The target is a phasin domain-containing protein from Hyphomicrobiales, and the sequence used here may represent only one domain of it.

Target sequence: MADAKNNDPFGLGNAQAMMGMDPAKMTETFRAMTQKSMEQSKEAYGRMRSAADEATKALESTMENAHQGSLQLSKKALDAMRANADLGFQHLDAMMGAKSFSEVIEMQTTYLRQQAELNTTQAKEIQTLTQSVAQEMMKPGKEAFEKASKQASK

The site is a largely helical surface that mixes hydrophobic and polar side chains and includes a short loop. The starting design, a helical minibinder of 82 residues, meets it mainly through its first two helices.

Starting design: GTSEIAELAKDDYREALEILREELGPDDPFLAELEEEILTRAARHLLVAYAMLSDDPEEVAELARELERVKAEVLREFREAR

Here is the predicted structure of the unmutated complex.
Amino acid sequence: MADAKNNDPFGLGNAQAMMGMDPAKMTETFRAMTQKSMEQSKEAYGRMRSAADEATKALESTMENAHQGSLQLSKKALDAMRANADLGFQHLDAMMGAKSFSEVIEMQTTYLRQQAELNTTQAKEIQTLTQSVAQEMMKPGKEAFEKASKQASK
Amino acid sequence: GTSEIAELAKDDYREALEILREELGPDDPFLAELEEEILTRAARHLLVAYAMLSDDPEEVAELARELERVKAEVLREFREAR
């Protein structure tokens, strides 16, 4: 049994402990560590998605009584969190089905580009929504000023 | 070997961080967090996939050390260039 200091499934301490095992025991232990790492990753993405879903439901229950723009920004951020978790799930599942190291490398290249593009799209959408919210907050004052200006010029 | 895989990953890491920086700009307040998260996630997925295809636990441990080194190197390069 690994001591309390060795909690990284693929860390150097676990590899060194495995070096002293017979081949059958080493193979069995290696598979258990790999399975544990995969399960931990799936659980992390699941927790991320569940947290976003719960926060979204809470926000939706208060939309009637809150400033619409700030709720839209919060919802967009939570939608981004959900999409990031979903992409992580999809990529991990694809890699676990890979048959060769060549496929793994190709899938990593594709994933990194997809994830980076998703993150930039999300940031730009939030920027655009922030600008739209700012314009809507200023709209009543602008309309009042324009009406006053037209009346004064008449 | 594991060194070749780590070098290919390093190129991919640089490209991903270039995309983030070009599209968001060097002063975006979330850039550092996104850089860290994307590389950490990618390295973990690659390591799990490598472990599933390999019979050699020592190669997996070596790749893990090499990916941590490469991740730190790429992050340092981009943060020092700001």
């Amino acid at each position: 049994m690994a001591d309390a200091k060795n909690n990284d499934p693929f860390g150097l301490g676990n590899a060194q402990a495995m070096m002293g095992m017979d081949p059958a025991k080493m193979t069995e232990t290696f598979r258990a560590m790999t399975q544990k790492s995969m399960e931990q990753s799936k659980e992390a993405y699941g927790r991320m998605r569940s947290a976003a879903d719960e926060a979204t439901k809470a926000l939706e229950s208060t939309m009637e009584n809150a400033h619409q723009g700030s709720l839209q920004l919060s919802k967009k951020a939570l939608d981004a969190m959900r999409a990031n978790a979903d992409l992580g799930f999809q990529h991990l599942d694809a890699m676990m089905g890979a048959k060769s190291f060549s496929e793994v490398i190709e899938m990593q290249t594709t994933y990194l580009r997809q994830q980076a593009e998703l993150n930039t799209t999300q940031a730009k959408e939030i920027q655009t929504l922030t600008q739209s919210v700012a314009q809507e907050m200023m709209k009543p004052g602008k309309e009042a000023f324009e009406k006053a200006s037209k009346q004064a010029s008449k | 070997g594991t060194s070749e895989i780590a070098e290919l990953a390093k190129d991919d890491y640089r490209e991903a961080l270039e995309i983030l920086r070009e599209e968001l700009g060097p002063d975006d307040p979330f850039l550092a967090e996104l850089e860290e998260e994307i590389l950490t996630r990618a390295a973990r997925h690659l390591l799990v996939a490598y472990a599933m295809l390999s019979d050699d636990p020592e190669e997996v441990a070596e790749l893990a050390r090499e990916l941590e080194r490469v991740k730190a190197e790429v992050l340092r390069e981009f943060r020092e260039a700001r």

All structures and outcomes below are computed, and none has been tested by experiment. Edits always refer to binder residues.

The first trial, p.Asp28Asn/p.Met52Arg, changes a loop aspartate with no lasting target contact and a helix 2 methionine lying against target Met96. With these edits, the binder is predicted to bind more readily, and both are kept. Asn28 hydrogen-bonds to target Gln127, while Arg52 preserves the Met96 packing and bonds to that residue's backbone. Binder Phe30 also settles against target Ala123 and Ile126. Either new hydrogen bond could contribute.

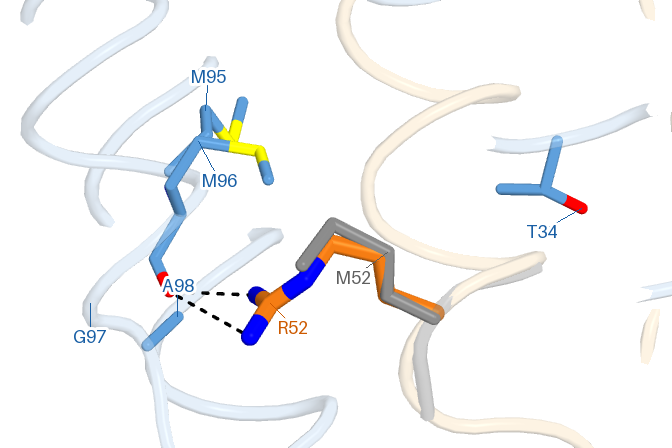
The p.Met52Arg edit beside target Met95, Met96 and Ala98, with the old side chain gray, the new one orange and target residues blue. Here and below, any dashes link polar atoms that lie close in one sampled model; the text follows the consensus of the predictions, so the two can differ.

In p.Asp12Leu/p.Tyr13Phe/p.Arg41Phe, Asp12 and Tyr13 start against target Leu112, with Asp12 also hydrogen-bonded to Thr109. Arg41 lies along target Tyr45 and Tyr111 and bonds to Gln115. The binder ends up binding far worse in the prediction, and no reliable complex emerges. The replacements cannot make those side-chain hydrogen bonds, which may explain the loss.

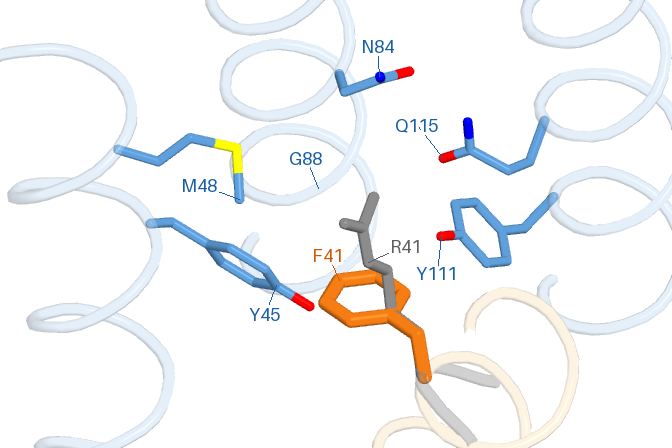
The p.Arg41Phe edit, laid onto the earlier design's pose, near target Tyr45, Tyr111 and Gln115.

The pair p.Ile19Leu/p.Ser54Val alters a helix 1 residue resting on target Arg113 and Ala116 and a loop serine that grazes target Phe30 and Phe101. Predicted binding stays put, so the pair is set aside. Leu19 shifts toward target Glu117 while keeping Ala116, and Val54 makes no steady contact. Position 19 seems to accept either isomer.

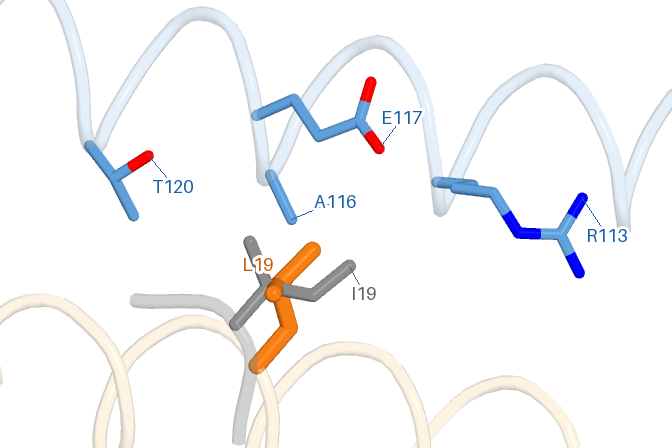
The p.Ile19Leu edit near target Arg113, Ala116 and Glu117.

Next, p.Leu8Gln/p.Arg41Gln replaces the leucine against target Ile105 and the arginine spanning target Tyr45, Tyr111 and Gln115. Compared with the best design so far, it produces equivalent modelled binding and is not retained. Gln8 still packs against Ile105, and Gln41 hydrogen-bonds to Tyr45, suggesting that a neutral polar group can serve at position 41.

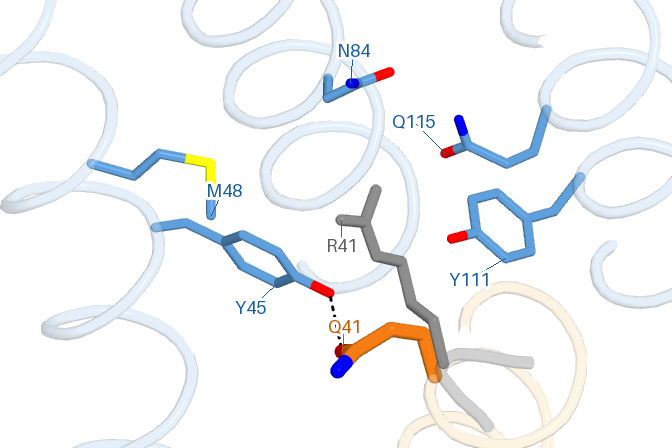
The p.Arg41Gln edit among target Tyr45, Tyr111 and Gln115.

In p.Leu20Phe/p.Val48Asn, the original leucine covers target Ala116, and the valine brushes target Thr34, Ser37 and Met38. This variant is expected to be a much weaker binder and has no dependable pose. A rigid ring may crowd Ala116, or the asparagine amide may be poorly accommodated.

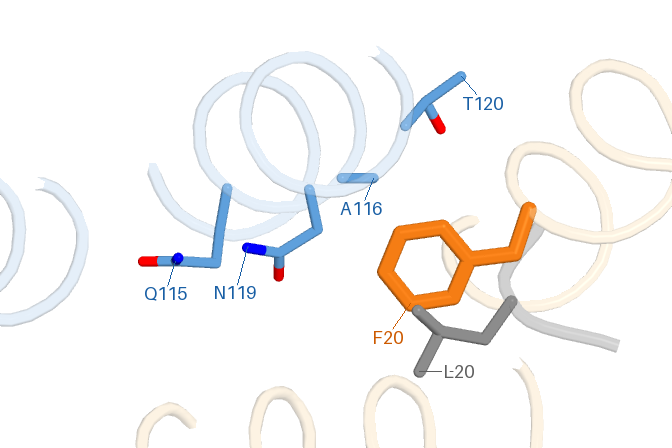
The p.Leu20Phe edit near target Ala116, Asn119 and Thr120.

The edits p.Phe30Met/p.Arg52Lys act on the binder ring touching target Ala123, Ile126 and Gln127 and on the arginine bonded to the target's Met96 backbone. The binder now binds more readily in the model, and both edits go forward. Met30 keeps Ala123 and Gln127, Lys52 reproduces the arginine's contacts, and binder Ala51 gains target Thr34. The contacts change too little to explain the gain clearly.

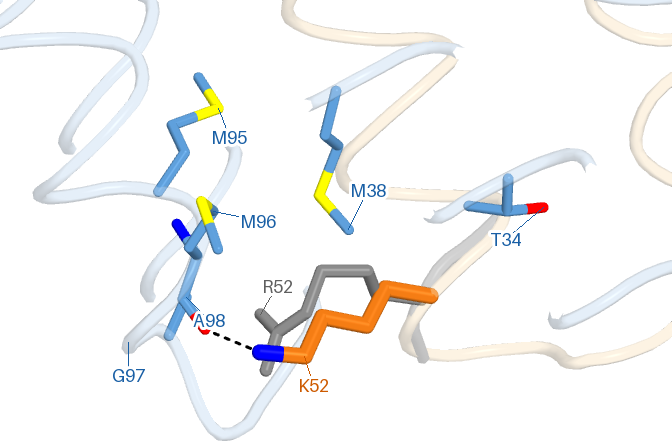
The p.Arg52Lys edit beside target Met96, Gly97 and Ala98.

Before p.Glu23Met/p.Ala43Val/p.Arg44Glu, Glu23 packs against target Thr120 and forms a salt bridge with Lys124. Ala43 has no steady partner, and Arg44 hydrogen-bonds to target Ser41. The variant ends up far worse in predicted binding, without a credible pose. The lost salt bridge and the charge reversal at position 44 are both plausible causes.

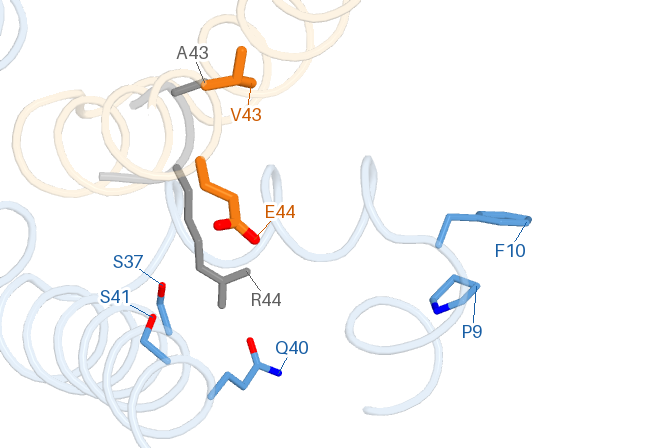
The p.Arg44Glu and p.Ala43Val edits near target Pro9, Phe10 and Ser41.

The set p.Leu34Asn/p.Arg41Gln/p.Arg44Glu lies wholly in helix 2. Leu34 rests on target Asn119, Arg41 engages target Tyr45 and the Asn84 backbone, and Arg44 bonds to target Ser41. Computed binding drops sharply, leaving no trustworthy complex. Because Gln41 was tolerated earlier, suspicion falls on the recurring Glu44 or the loss of hydrophobic packing at position 34.

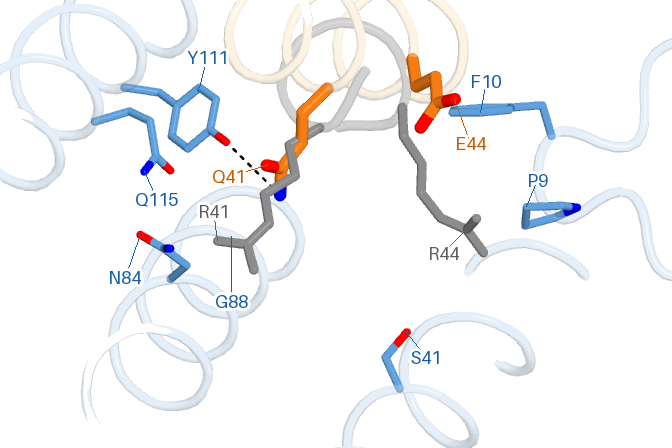
The p.Arg44Glu and p.Arg41Gln edits near target Ser41, Asn84 and Gln115.

In p.Ile38Leu/p.Asp56Glu, the isoleucine sits over target Leu112, Gln115 and Ala116, while the loop aspartate skims target Phe30. Against the best design so far, the pair yields comparable predicted binding and is left behind. Both replacements keep their predecessors' contacts, as befits changes that conserve hydrophobicity and charge, respectively.

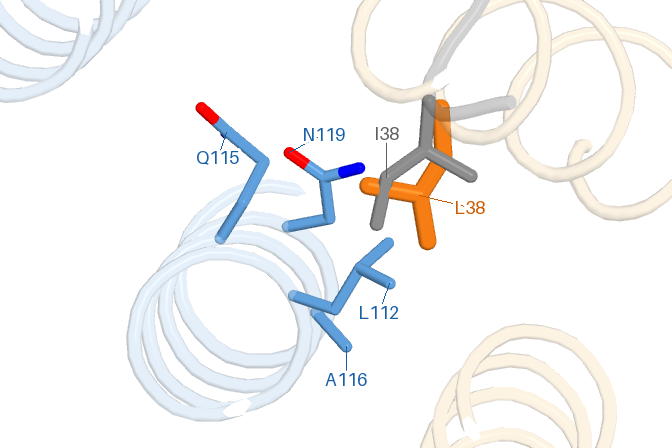
The p.Ile38Leu edit beside target Leu112, Gln115 and Ala116.

On helix 1, p.Glu15Ser/p.Glu23Lys/p.Leu24Ala replaces the salt-bridge partners of target Arg113 and Lys124, along with a leucine covering target Thr120, Ala123 and Lys124. The result is predicted to be a far weaker binder, and its placement is uncertain. Lys23 would put like charges together, while the smaller Ser15 and Ala24 would give up packing.

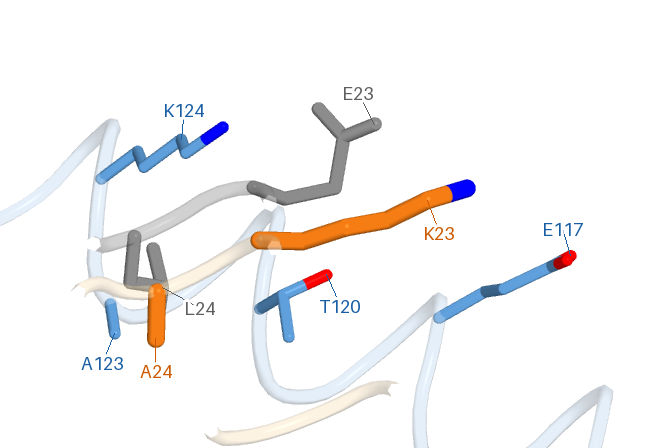
The p.Leu24Ala and p.Glu23Lys edits near target Thr120, Ala123 and Lys124.

The pair p.Tyr50Phe/p.Leu53Ser changes two residues lying against target Phe101, with Leu53 also covering Lys99 and Ser100. So edited, the binder is expected to bind much less readily, and no convincing pose is found. Phenylalanine preserves the ring at position 50, so the likelier cause is that a small, polar serine cannot cover the target loop.

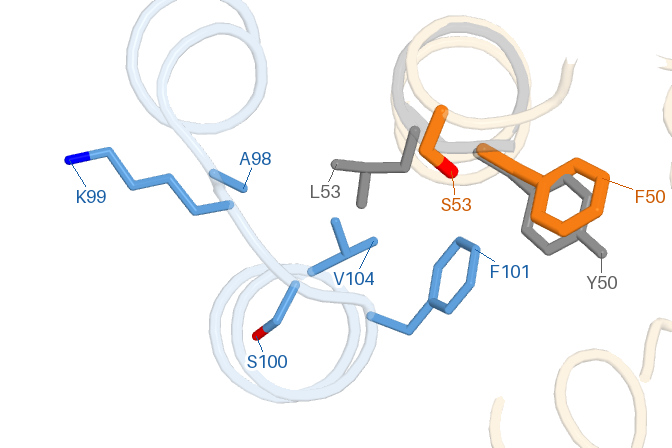
The p.Leu53Ser and p.Tyr50Phe edits, laid onto the earlier design's pose, near target Lys99, Ser100 and Phe101.

In p.Tyr13Phe/p.Asp56Trp, the tyrosine starts against target Leu112 and the aspartate only just reaches target Phe30. The design ends up binding worse in the model. Phe13 keeps Leu112, and Trp56 still makes only glancing contact despite its size. Binder Asp12 loses its packing on Leu112, and binder Arg41 its bond to target Asn84, so the cost may be indirect.

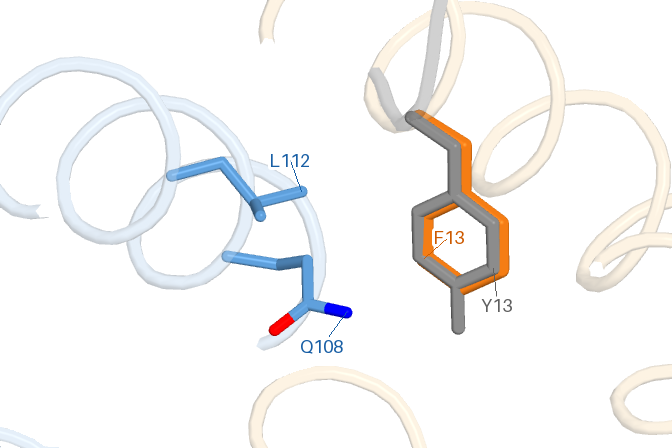
The p.Tyr13Phe edit beside target Gln108 and Leu112.

The edits p.Glu23Met/p.Pro57Val replace the glutamate that meets target Thr120 and Lys124 and the helix 3 proline lying on target Met26 and Phe30. Predicted binding goes down. Val57 retains the proline's partners, and Met23 keeps Thr120, but the salt bridge to Lys124 gives way to a backbone hydrogen bond. The missing charge pair is a reasonable suspect, although the proline may also matter.

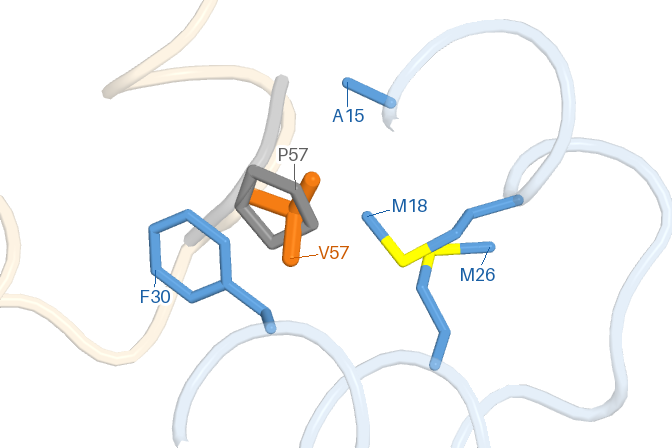
The p.Pro57Val edit near target Met26 and Phe30.

Before p.Leu20Gln/p.Ala51Met, the leucine contacts target Ala116 and the alanine contacts target Phe30 and Thr34. Relative to the best design so far, the pair gives similar computed binding and is not adopted. Gln20 keeps Ala116, adds target Thr120 and hydrogen-bonds to Asn119. Met51, however, finds no stable partner, and binder Arg44 loses target Ser41, so gains and losses may cancel.

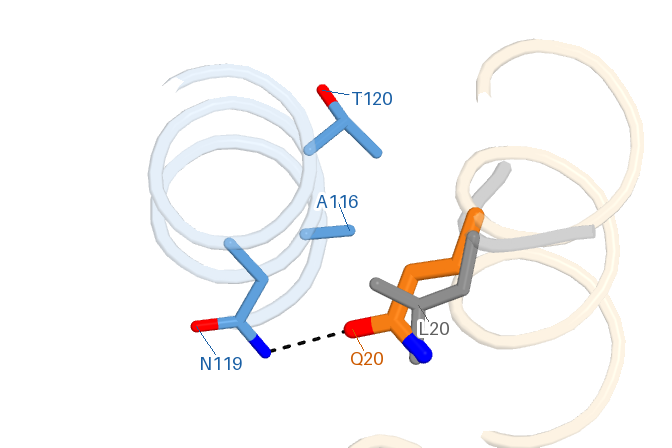
The p.Leu20Gln edit among target Ala116, Asn119 and Thr120.

With p.Glu15Met/p.Arg44Ala, the residues replaced are the glutamate paired with target Arg113 and the arginine bonded to target Ser41. This variant is a stronger predicted binder and becomes the best design so far. Met15 spreads across target Thr109, Leu112 and Arg113, where hydrophobic packing may repay the lost salt bridge. Ala44 touches target Asn7, and binder Glu33 and Thr40 gain contacts near the target's N-terminus. Neither edit can be credited alone, but both old polar interactions appear dispensable.

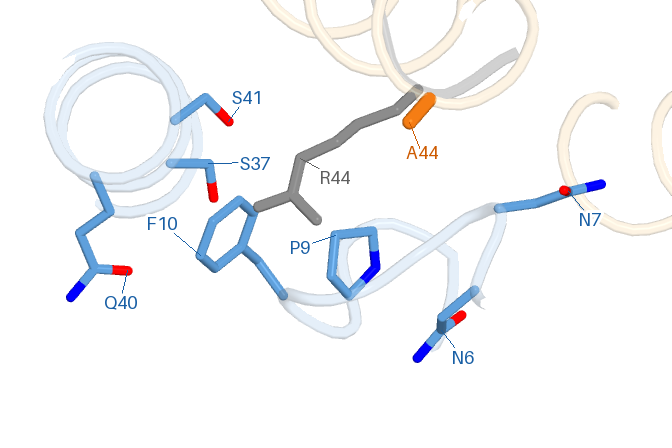
The p.Arg44Ala edit near target Asn7, Phe10 and Ser41.

The pair p.Ala42Gly/p.Ala44Asn changes helix 2 alanines that touch target Leu112 and Asn7, respectively. The binder is expected to bind as before, and the alanines stay. Gly42 makes a backbone hydrogen bond to target Gln108, while Asn44 has no steady contact. Some N-terminal target contacts disappear without evident cost, suggesting that they contribute little.

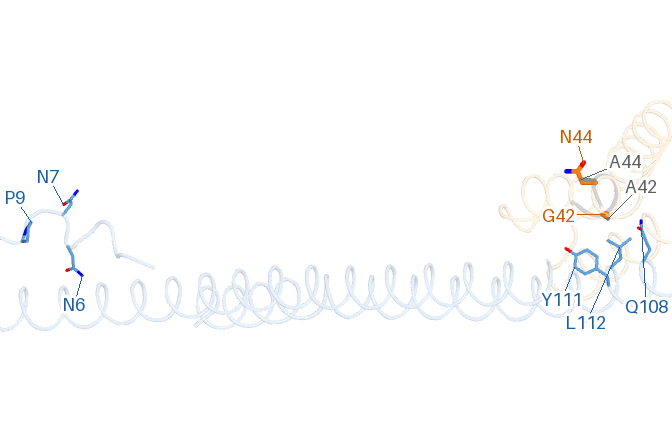
The p.Ala42Gly and p.Ala44Asn edits near target Asn7, Gln108 and Leu112.

In p.Tyr13Thr/p.Ala49Gly/p.Leu53Phe, Tyr13 starts on target Leu112, Ala49 on target Met95 and Val104, and Leu53 on the target stretch from Lys99 to Phe101. The binder ends up with better predicted binding, and all three edits are kept. Thr13 and Gly49 touch the target only lightly, whereas Phe53 extends its coverage to target Ala98 and Val104. Binder Leu46 also gains target Phe101. Glycine may make room for the larger ring one helical turn away, though no variant separates the edits.

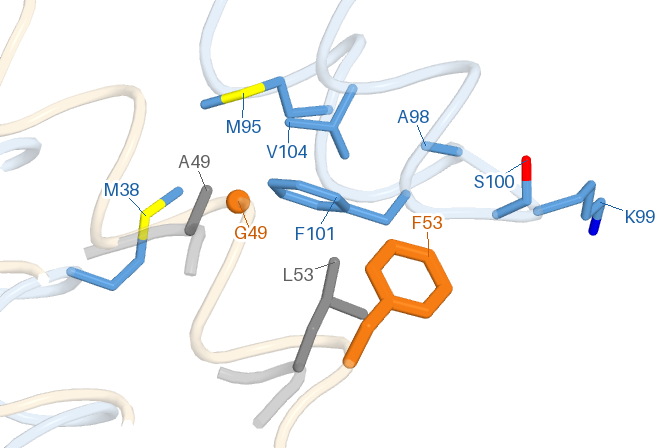
The p.Leu53Phe and p.Ala49Gly edits near target Met95, Ala98, Phe101 and Val104.

The set p.Ala16Asn/p.Tyr50Glu/p.Glu58Thr alters an alanine grazing target Leu112 and Ala116, the tyrosine against target Phe101, and a helix 3 glutamate with no regular target contact. Modelled binding falls steeply, and the complex cannot be placed with confidence. Asn16 and Glu50 would both bring polar groups against hydrophobic surface, the latter also sacrificing aromatic packing.

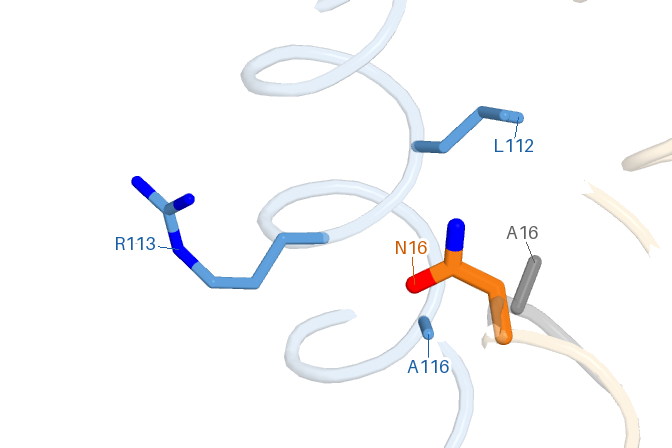
The p.Ala16Asn edit near target Leu112, Arg113 and Ala116.

The best design overall therefore carries p.Tyr13Thr/p.Glu15Met/p.Asp28Asn/p.Phe30Met/p.Arg44Ala/p.Ala49Gly/p.Met52Lys/p.Leu53Phe. It is predicted to bind far better than the starting design, with a confidently modelled interface.

Final design: GTSEIAELAKDDTRMALEILREELGPDNPMLAELEEEILTRAAAHLLVGYAKFSDDPEEVAELARELERVKAEVLREFREAR

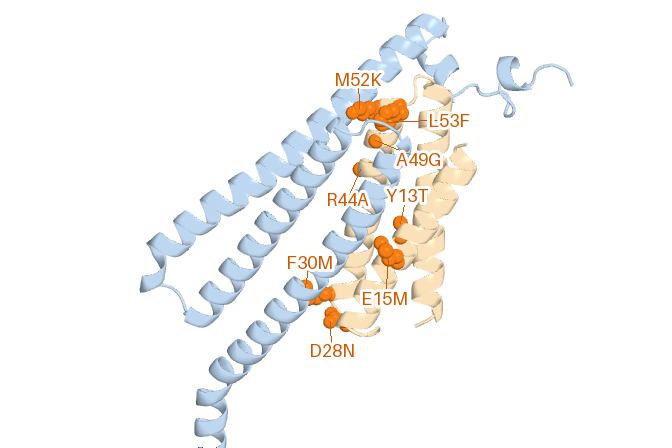
The final complex, with the target pale blue, the binder pale orange and side chains that differ from the start shown as orange spheres.

The predictions favor hydrophobic coverage of the target helix from Ile105 to Ala123, supplied by binder Leu8, Met15, Ile19, Leu20, Leu24, Leu34 and Ile38, although glutamine is tolerated at positions 8 and 20. Around target Phe101 and the adjoining loop, they favor binder Leu46, a ring at position 50 and a large hydrophobic residue at 53, with a small neighbor at 49.

The favored polar contacts join binder Asp12 to target Thr109, binder Glu23 to target Lys124, and binder Asn28 to target Gln127. Binder His45 bonds to target Tyr45 and His91, though it is never varied. Position 41 suits a polar hydrogen-bonding side chain, position 52 a long basic one that reaches the target's Met96 backbone, and position 44 a small neutral one.

The predictions argue against removing or reversing the charge at binder position 23, placing glutamate at 44 or 50, shrinking 53 to serine, and introducing phenylalanine at 20 or 41. Each warning rests on combined edits and remains an inference.